Reading a minibinder interface on alkylmercury lyase

The target is alkylmercury lyase from a Leptospiraceae bacterium, possibly a single domain of it: MARKKNNIFIIFEPTCPNYEATCARVEKVIKELGLRIEPILINREAPDAPAFASHFGSPTVLINGQDIDPVDSDGGCRIYTDAQGKQSGLPSEDLIRSALLALK

The starting design is an 81-residue minibinder: GRLVEMTDEELRERFRDDRASLRRLKEAARRLNETNMRDDEASDEFMDIVERYFRDQVGAEGVYFYYSPNSGRLSLLFRFP

Computed backbone of the complex, before any changes:
């Protein structure tokens, strides 16, 4: 059994509009930073979804179990606020980059 | 690939006769998260315990985990092709 390295979970539900863009941003930053990590996509509505996914909204990015922008929410479609105070339904590229830089 | 979860409840049942190993597994998971997987001693202990207790997952191409320090709950995720 292979030794595990850093892990990235992307938790989503298909009815929220932003998960594909979130995946794309995460993959882009992984490539930019030279990281060799394949994100694990978790559809929280799938019948085989891990039980812990029920505690997170869509989209959520966990790095080594830690939400890159923690909120106290049980689900639904998330709102992220960037450094300029602008709201969006997905994490900014800068937020993702800051979180992934810790893995270098 | 397919993920198979061993929930915290399932872990407590699997380790019912060796709670000390479950405590060590959780401590190793905590240390791995805090160090971004850089703690080699924790990594070795984590994998030793997983291999000892989950030999039936031998076809898995990887093991992942979710650990909540606030609740002390751990899930293992085994990924299969």
């Amino acid at each position: 059994m292979a030794r595990k390295k850093n892990n990235i979970f992307i938790i989503f539900e298909p009815t929220c509009p932003n998960y594909e863009a979130t995946c794309a941003r995460v993959e882009k930053v992984i490539k930019e930073l030279g990281l060799r990590i394949e994100p694990i996509l978790i559809n929280r509505e799938a019948p085989d979804a891990p039980a812990f996914a029920s505690h997170f909204g869509s989209p959520t990015v966990l790095i080594n179990g830690q939400d890159i922008d923690p909120v106290d929410s049980d689900g639904g479609c998330r709102i992220y606020t960037d450094a300029q105070g602008k709201q969006s339904g997905l994490p900014s590229e800068d937020l993702i980059r800051s979180a992934l830089l810790a893995l270098k | 690939g397919r993920l198979v979860e061993m929930t915290d409840e399932e872990l407590r049942e699997r380790f019912r006769d060796d709670r000390a190993s479950l405590r060590r597994l959780k401590e190793a998971a905590r240390r791995l998260n805090e160090t971004n997987m850089r703690d080699d001693e924790a990594s070795d202990e984590f994998m030793d315990i997983v291999e000892r207790y989950f030999r039936d997952q031998v076809g898995a191409e990887g093991v992942y985990f979710y650990y909540s320090p606030n609740s002390g709950r751990l899930s293992l995720l085994f990924r299969f092709p």

The site has three parts. The binder's strands cover a largely hydrophobic target patch around F9, I40, P50 and F52, with the acidic E38 at its edge. A binder loop meets target N64 and the C-terminal A102 to K104, while the binder's third helix faces the target's basic N-terminal tail.

All structures and changes in binding here come from computation, not measurement. Each round makes one replacement in the incumbent, the best design so far.

1. Binder N36, in the loop, hydrogen bonds to target N64 and the A102 backbone and touches L103. Does N36L make a better or a worse binder? A worse one, by prediction, so the starting design remains the incumbent. The variant cannot be placed reliably on the target. Leucine is similar in size but has no amide, which suggests that the hydrogen bonds matter.

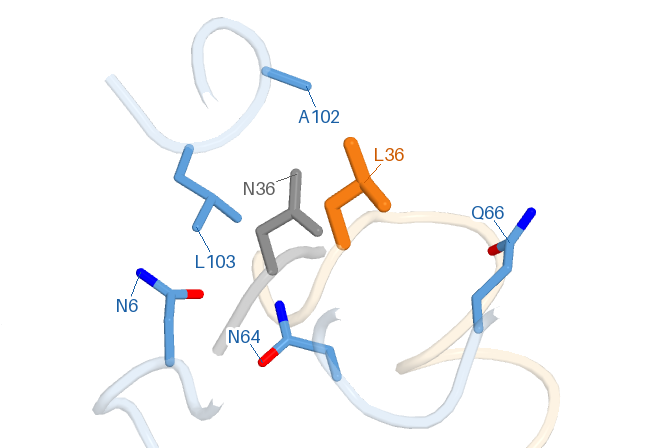
N36L near target N64, A102 and L103, with the old side chain gray, the new one orange and target residues blue. Only one of the repeated predictions is pictured each time, with dashes for its possible hydrogen bonds; the text counts only contacts that most of the models share.

2. Binder R38, in the same loop, hydrogen bonds to the backbone of target A102, L103 and K104. Suppose R38E is introduced: what happens to binding? It is predicted to weaken. Glutamate makes no lasting contact, probably because it cannot donate hydrogen bonds to backbone carbonyls as arginine can.

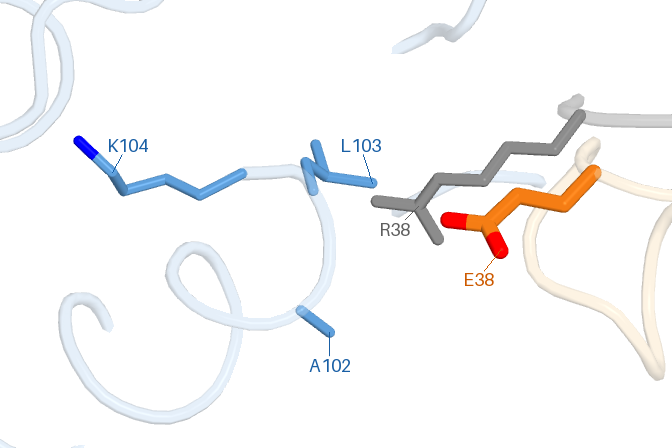
R38E beside target A102, L103 and K104.

3. Binder R79, on the third strand, forms a salt bridge with target E38. If R79M is made, does binding suffer? Yes, the predicted loss is large, and no dependable pose emerges. Methionine offers length without charge, so the missing salt bridge is the likely cause.

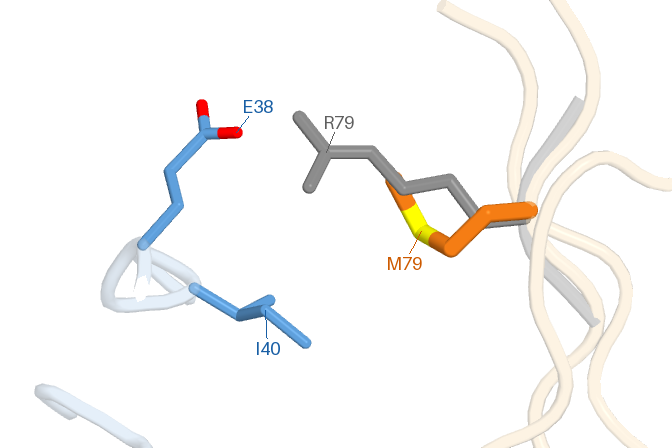
R79M, overlaid on the incumbent's pose, near target E38 and I40.

4. Is the binder better or worse with R79A at that same salt bridge to target E38? Worse, in the model, though less severely than with methionine, and again the pose is uncertain. Both replacements remove the positive charge; the contacts do not explain why alanine costs less.

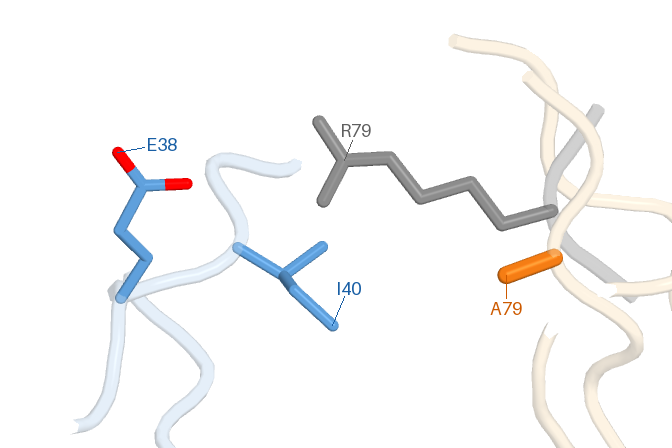
R79A near target E38 and I40.

5. Back at binder R38, which holds the target's C-terminal backbone, what would R38H do? Binding is expected to weaken. Histidine keeps only the hydrogen bond to A102. Binder N36 also lets go of target A102 and L103, although binder N33 gains a backbone hydrogen bond to target Q66. Histidine seems too short to span what arginine does.

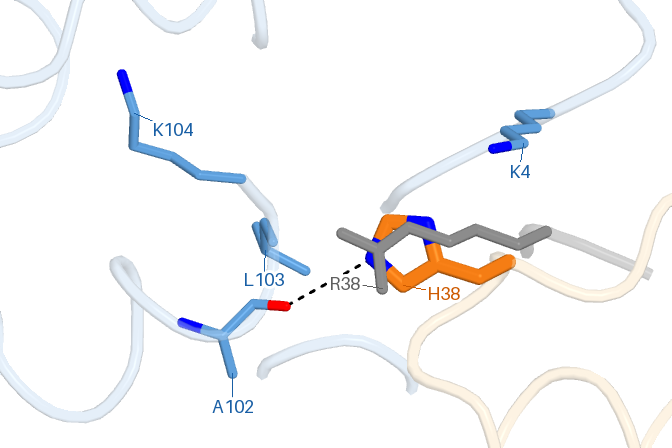
R38H with target A102, L103 and K104.

6. Binder L3, on the first strand, only grazes target I40. Would binding suffer with L3W? Yes, it is predicted to. Tryptophan does settle against I40, but binder Y66 loses touch with target L62. The bulky ring may gain its contact by shifting the rest of the sheet.

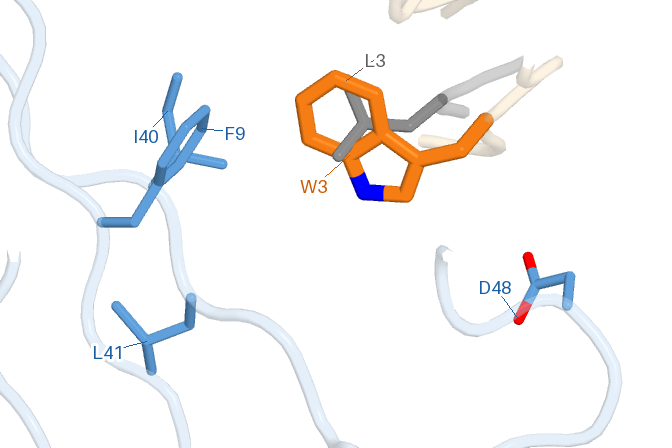
L3W near target F9, I40 and L41.

7. Binder Y64, on the second strand, rests against target I40. Is Y64M a change for better or worse? For worse, as computed. Methionine keeps I40 and adds target N7, yet binder N36 loses target A102 and L103, and binder R38 loses its bond to L103. The rigid ring may help hold the binder at an angle that suits the distant loop.

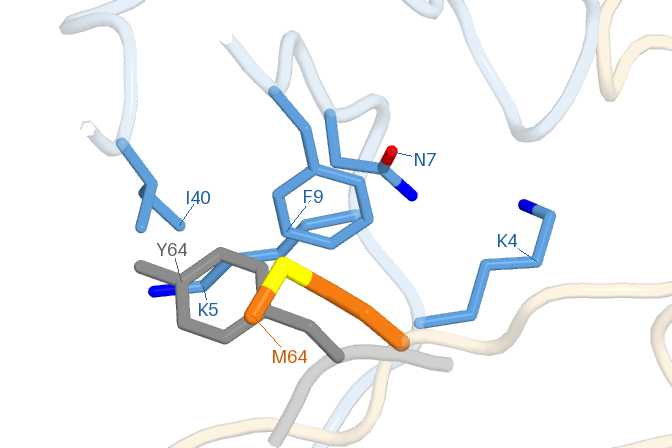
Y64M among target N7, F9 and I40.

8. Binder L77, on the third strand, nestles against target F9, P50 and F52. Suppose it is replaced, L77H: what follows? Predicted binding falls sharply, and the model finds no convincing placement. A flat, polar ring is probably a poor fit for this greasy patch.

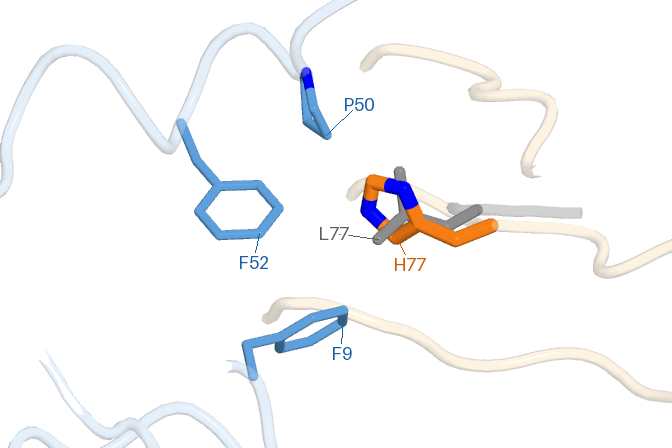
L77H facing target F9, P50 and F52.

9. Binder Y66, on the second strand, lies against target F52, F56, L62 and G65. Does Y66H hurt binding? Yes, the prediction is weaker. Histidine keeps those neighbors except L62, while binder Y64 picks up target K5. The smaller, more polar ring likely covers this hydrophobic surface less well.

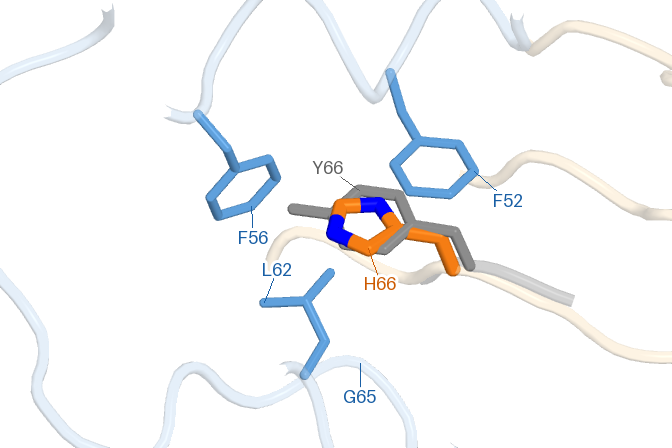
Y66H with target F52, F56, L62 and G65.

10. Returning to binder L77 and its target neighbors F9, P50 and F52, is L77Y better or worse? Much worse, by prediction, with no trustworthy pose. Taken with histidine, this suggests a snug space that suits a compact aliphatic side chain over a ring bearing polar atoms.

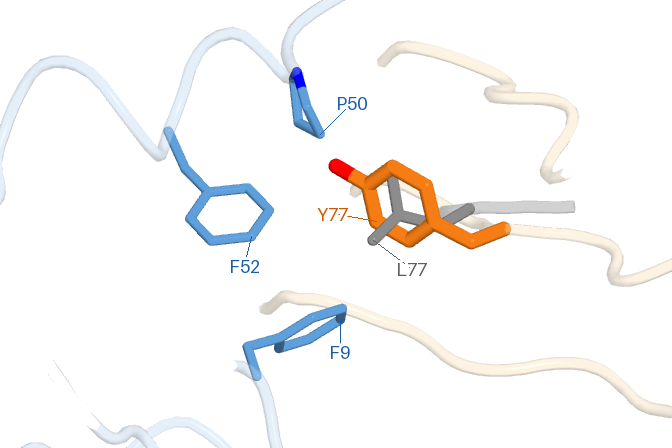
L77Y facing target F9, P50 and F52.

11. Binder V50, in the third helix, just brushes target M1. What happens with V50Y? Computed binding weakens greatly, and the complex has no reliable arrangement. So light a contact does not explain the loss; tyrosine may crowd the binder's own fold.

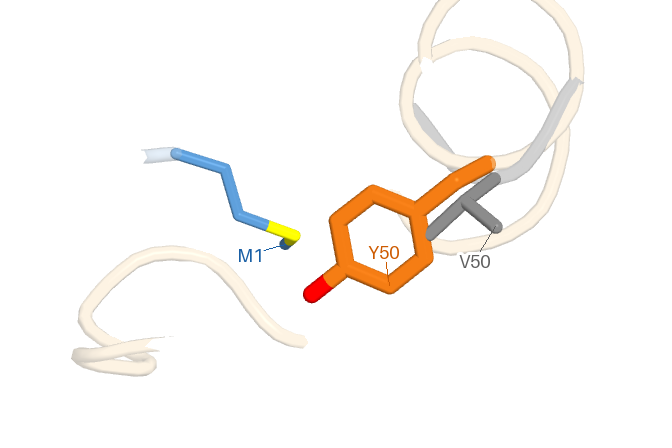
V50Y, overlaid on the incumbent's pose, near target M1.

12. Binder E5, on the first strand, touches target P50 and A51 and hydrogen bonds to the A51 backbone. If E5V is made, does binding suffer? No, it is predicted to hold about steady, and the incumbent stays. Valine keeps only P50, and binder L77 loses target P50 and F52. However, binder S75 reaches target F52 and the binder F65 backbone bonds to target N7, so gains and losses may cancel.

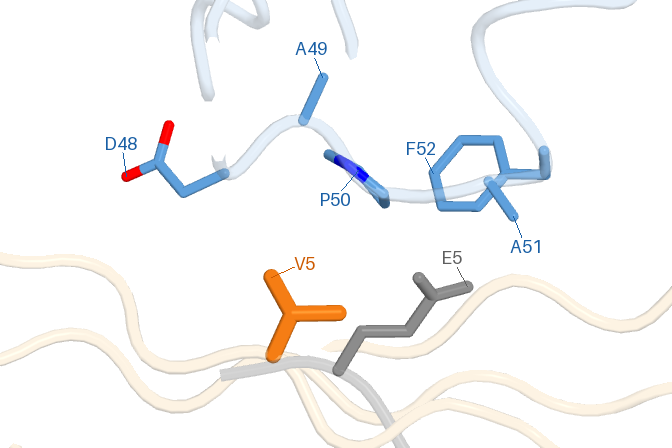
E5V beside target P50, A51 and F52.

13. Binder D44, in the third helix, has no persistent contact with the target. Does D44P give a better or a worse binder? A far worse one, in the model, with no secure pose. Proline lacks a backbone NH and tends to break helices, so the damage is probably structural.

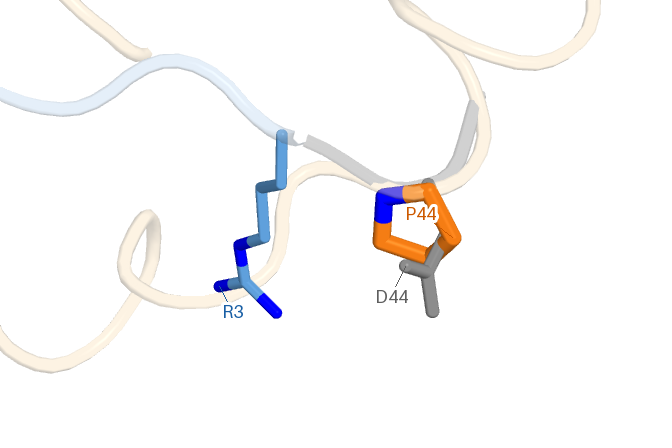
D44P, overlaid on the incumbent's pose, near target R3.

14. Suppose Y66E is introduced where the binder's tyrosine meets target F52, F56, L62 and G65. How does binding respond? It is expected to drop steeply, and the placement becomes uncertain. Histidine at least offers a ring, whereas glutamate would press a charge against hydrophobic side chains, which likely explains the larger penalty.

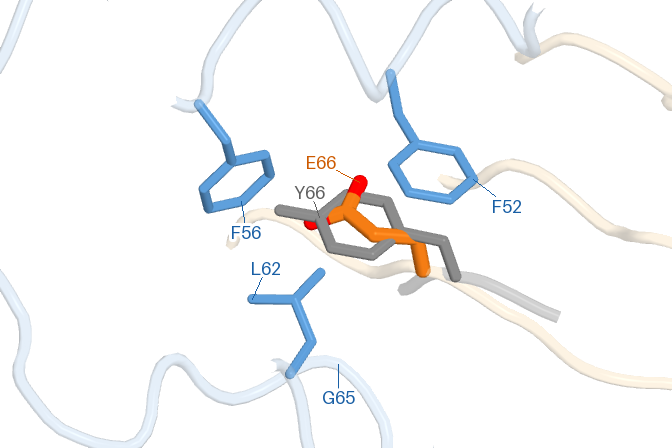
Y66E with target F52, F56, L62 and G65.

15. Would binding suffer from V50L, at the binder valine that skims target M1? Yes, it is predicted to weaken. Leucine holds no regular target contact. Binder N33 gains target Q66, but binder N36 and R38 lose target L103, and binder M37 loses target N6. As with tyrosine, extra bulk may disturb how the helix sits.

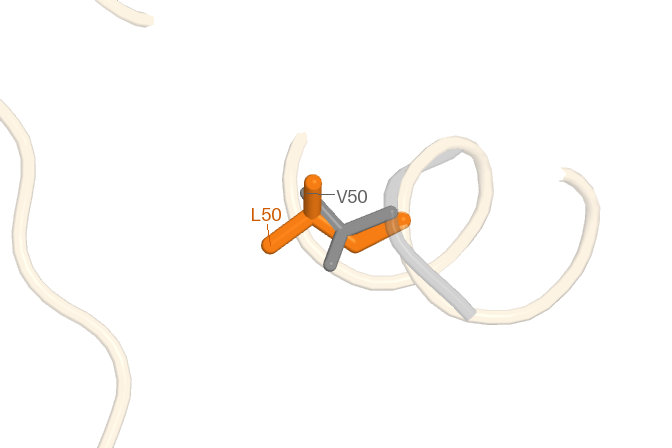
V50L, with the incumbent overlaid on the variant's pose and no target residue near enough to draw.

16. Binder S43, in the third helix, makes only glancing contact with target R3. Is the binder better or worse with S43Y? Far better, by prediction, and this variant becomes the incumbent. Tyrosine lies along target R3 and K5 and hydrogen bonds to the K4 backbone. Binder D40 and D44 gain salt bridges to target K5 and R3 respectively, and binder L3 reaches target I42. Binder N36 gives up target A102 and L103, and binder M37 gives up target N6. The ring probably gives the tail's long side chains a surface to rest on, outweighing those losses.

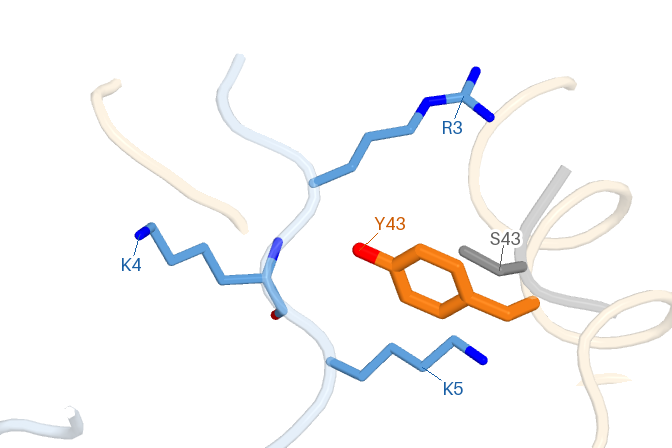
S43Y alongside target R3, K4 and K5.

17. In this incumbent, binder N36 hydrogen bonds to target N64 through both side chain and backbone. What would N36M do? Predicted binding weakens greatly, so the S43Y design stays. Methionine touches target I63, N64 and A102 but makes neither hydrogen bond. Binder Y43 gains a bond to the target R3 backbone, while binder D40, A60 and E61 lose target K5, M1 and A2 respectively. As with leucine, hydrophobic bulk seems a poor substitute for the amide.

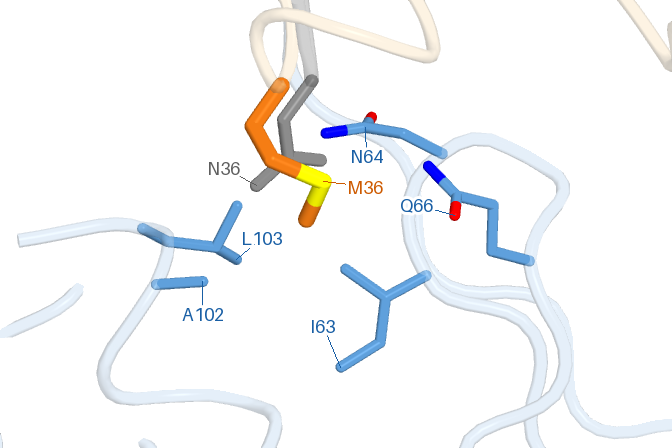
N36M among target I63, N64, A102 and L103.

18. Binder M47, one helical turn beyond Y43, now leans on target R3. If M47F is made, does binding suffer? No, it is predicted to improve greatly, and the replacement is kept. Phenylalanine still meets R3. In and near the loop, binder N36 and R38 engage target L103 and binder N33 touches target N64. Binder L3, M37 and D40 lose contacts with target I42, N64 and K5 respectively. An aromatic face may support arginine better than flexible methionine does, though the contacts alone do not explain the size of the gain.

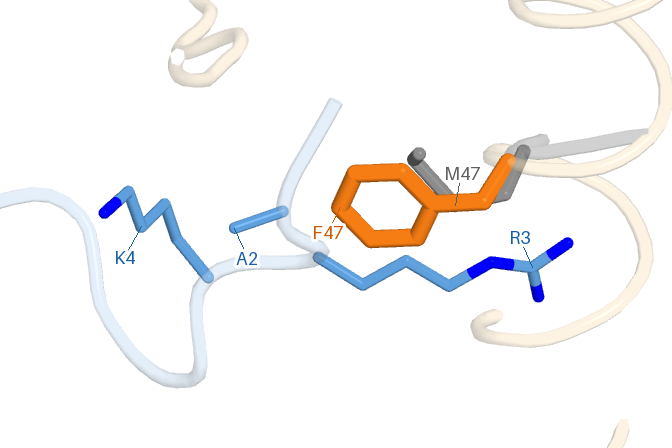
M47F near target A2, R3 and K4.

The best design carries S43Y and M47F, has a confidently modelled interface, and is predicted to bind far better than the start: GRLVEMTDEELRERFRDDRASLRRLKEAARRLNETNMRDDEAYDEFFDIVERYFRDQVGAEGVYFYYSPNSGRLSLLFRFP

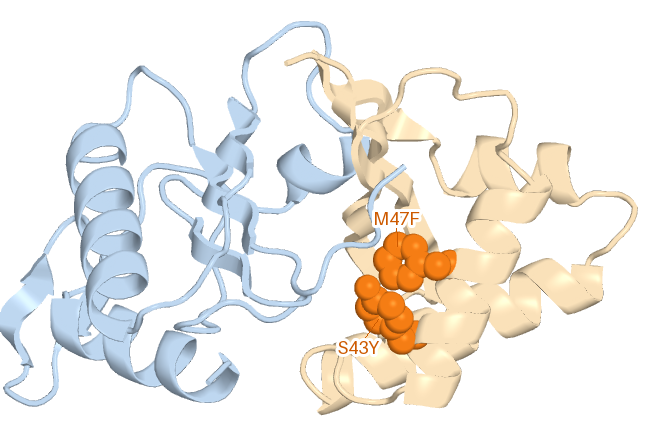
The final complex, with the target pale blue, the binder pale orange and the replaced side chains Y43 and F47 as orange spheres.

What does this target want from a binder? At its basic tail, the predictions favor aromatic side chains at binder positions 43 and 47, both against target R3. In the final model, binder D44, D48 and E51 also form salt bridges with that arginine, though their individual worth is not isolated.

On the hydrophobic patch, the predictions favor a compact leucine at binder position 77 and tyrosines at 64 and 66. Around it, they favor specific polar partners: binder R79 for target E38, binder N36 for target N64, and binder R38 for the C-terminal backbone. Binder position 5 tolerates valine in place of glutamate.

The predictions argue against trading those polar anchors for hydrophobic side chains, shortening or reversing the charge of binder R38, placing polar rings at binder position 77 or an acid at 66, enlarging binder L3 or V50, and putting proline into the third helix.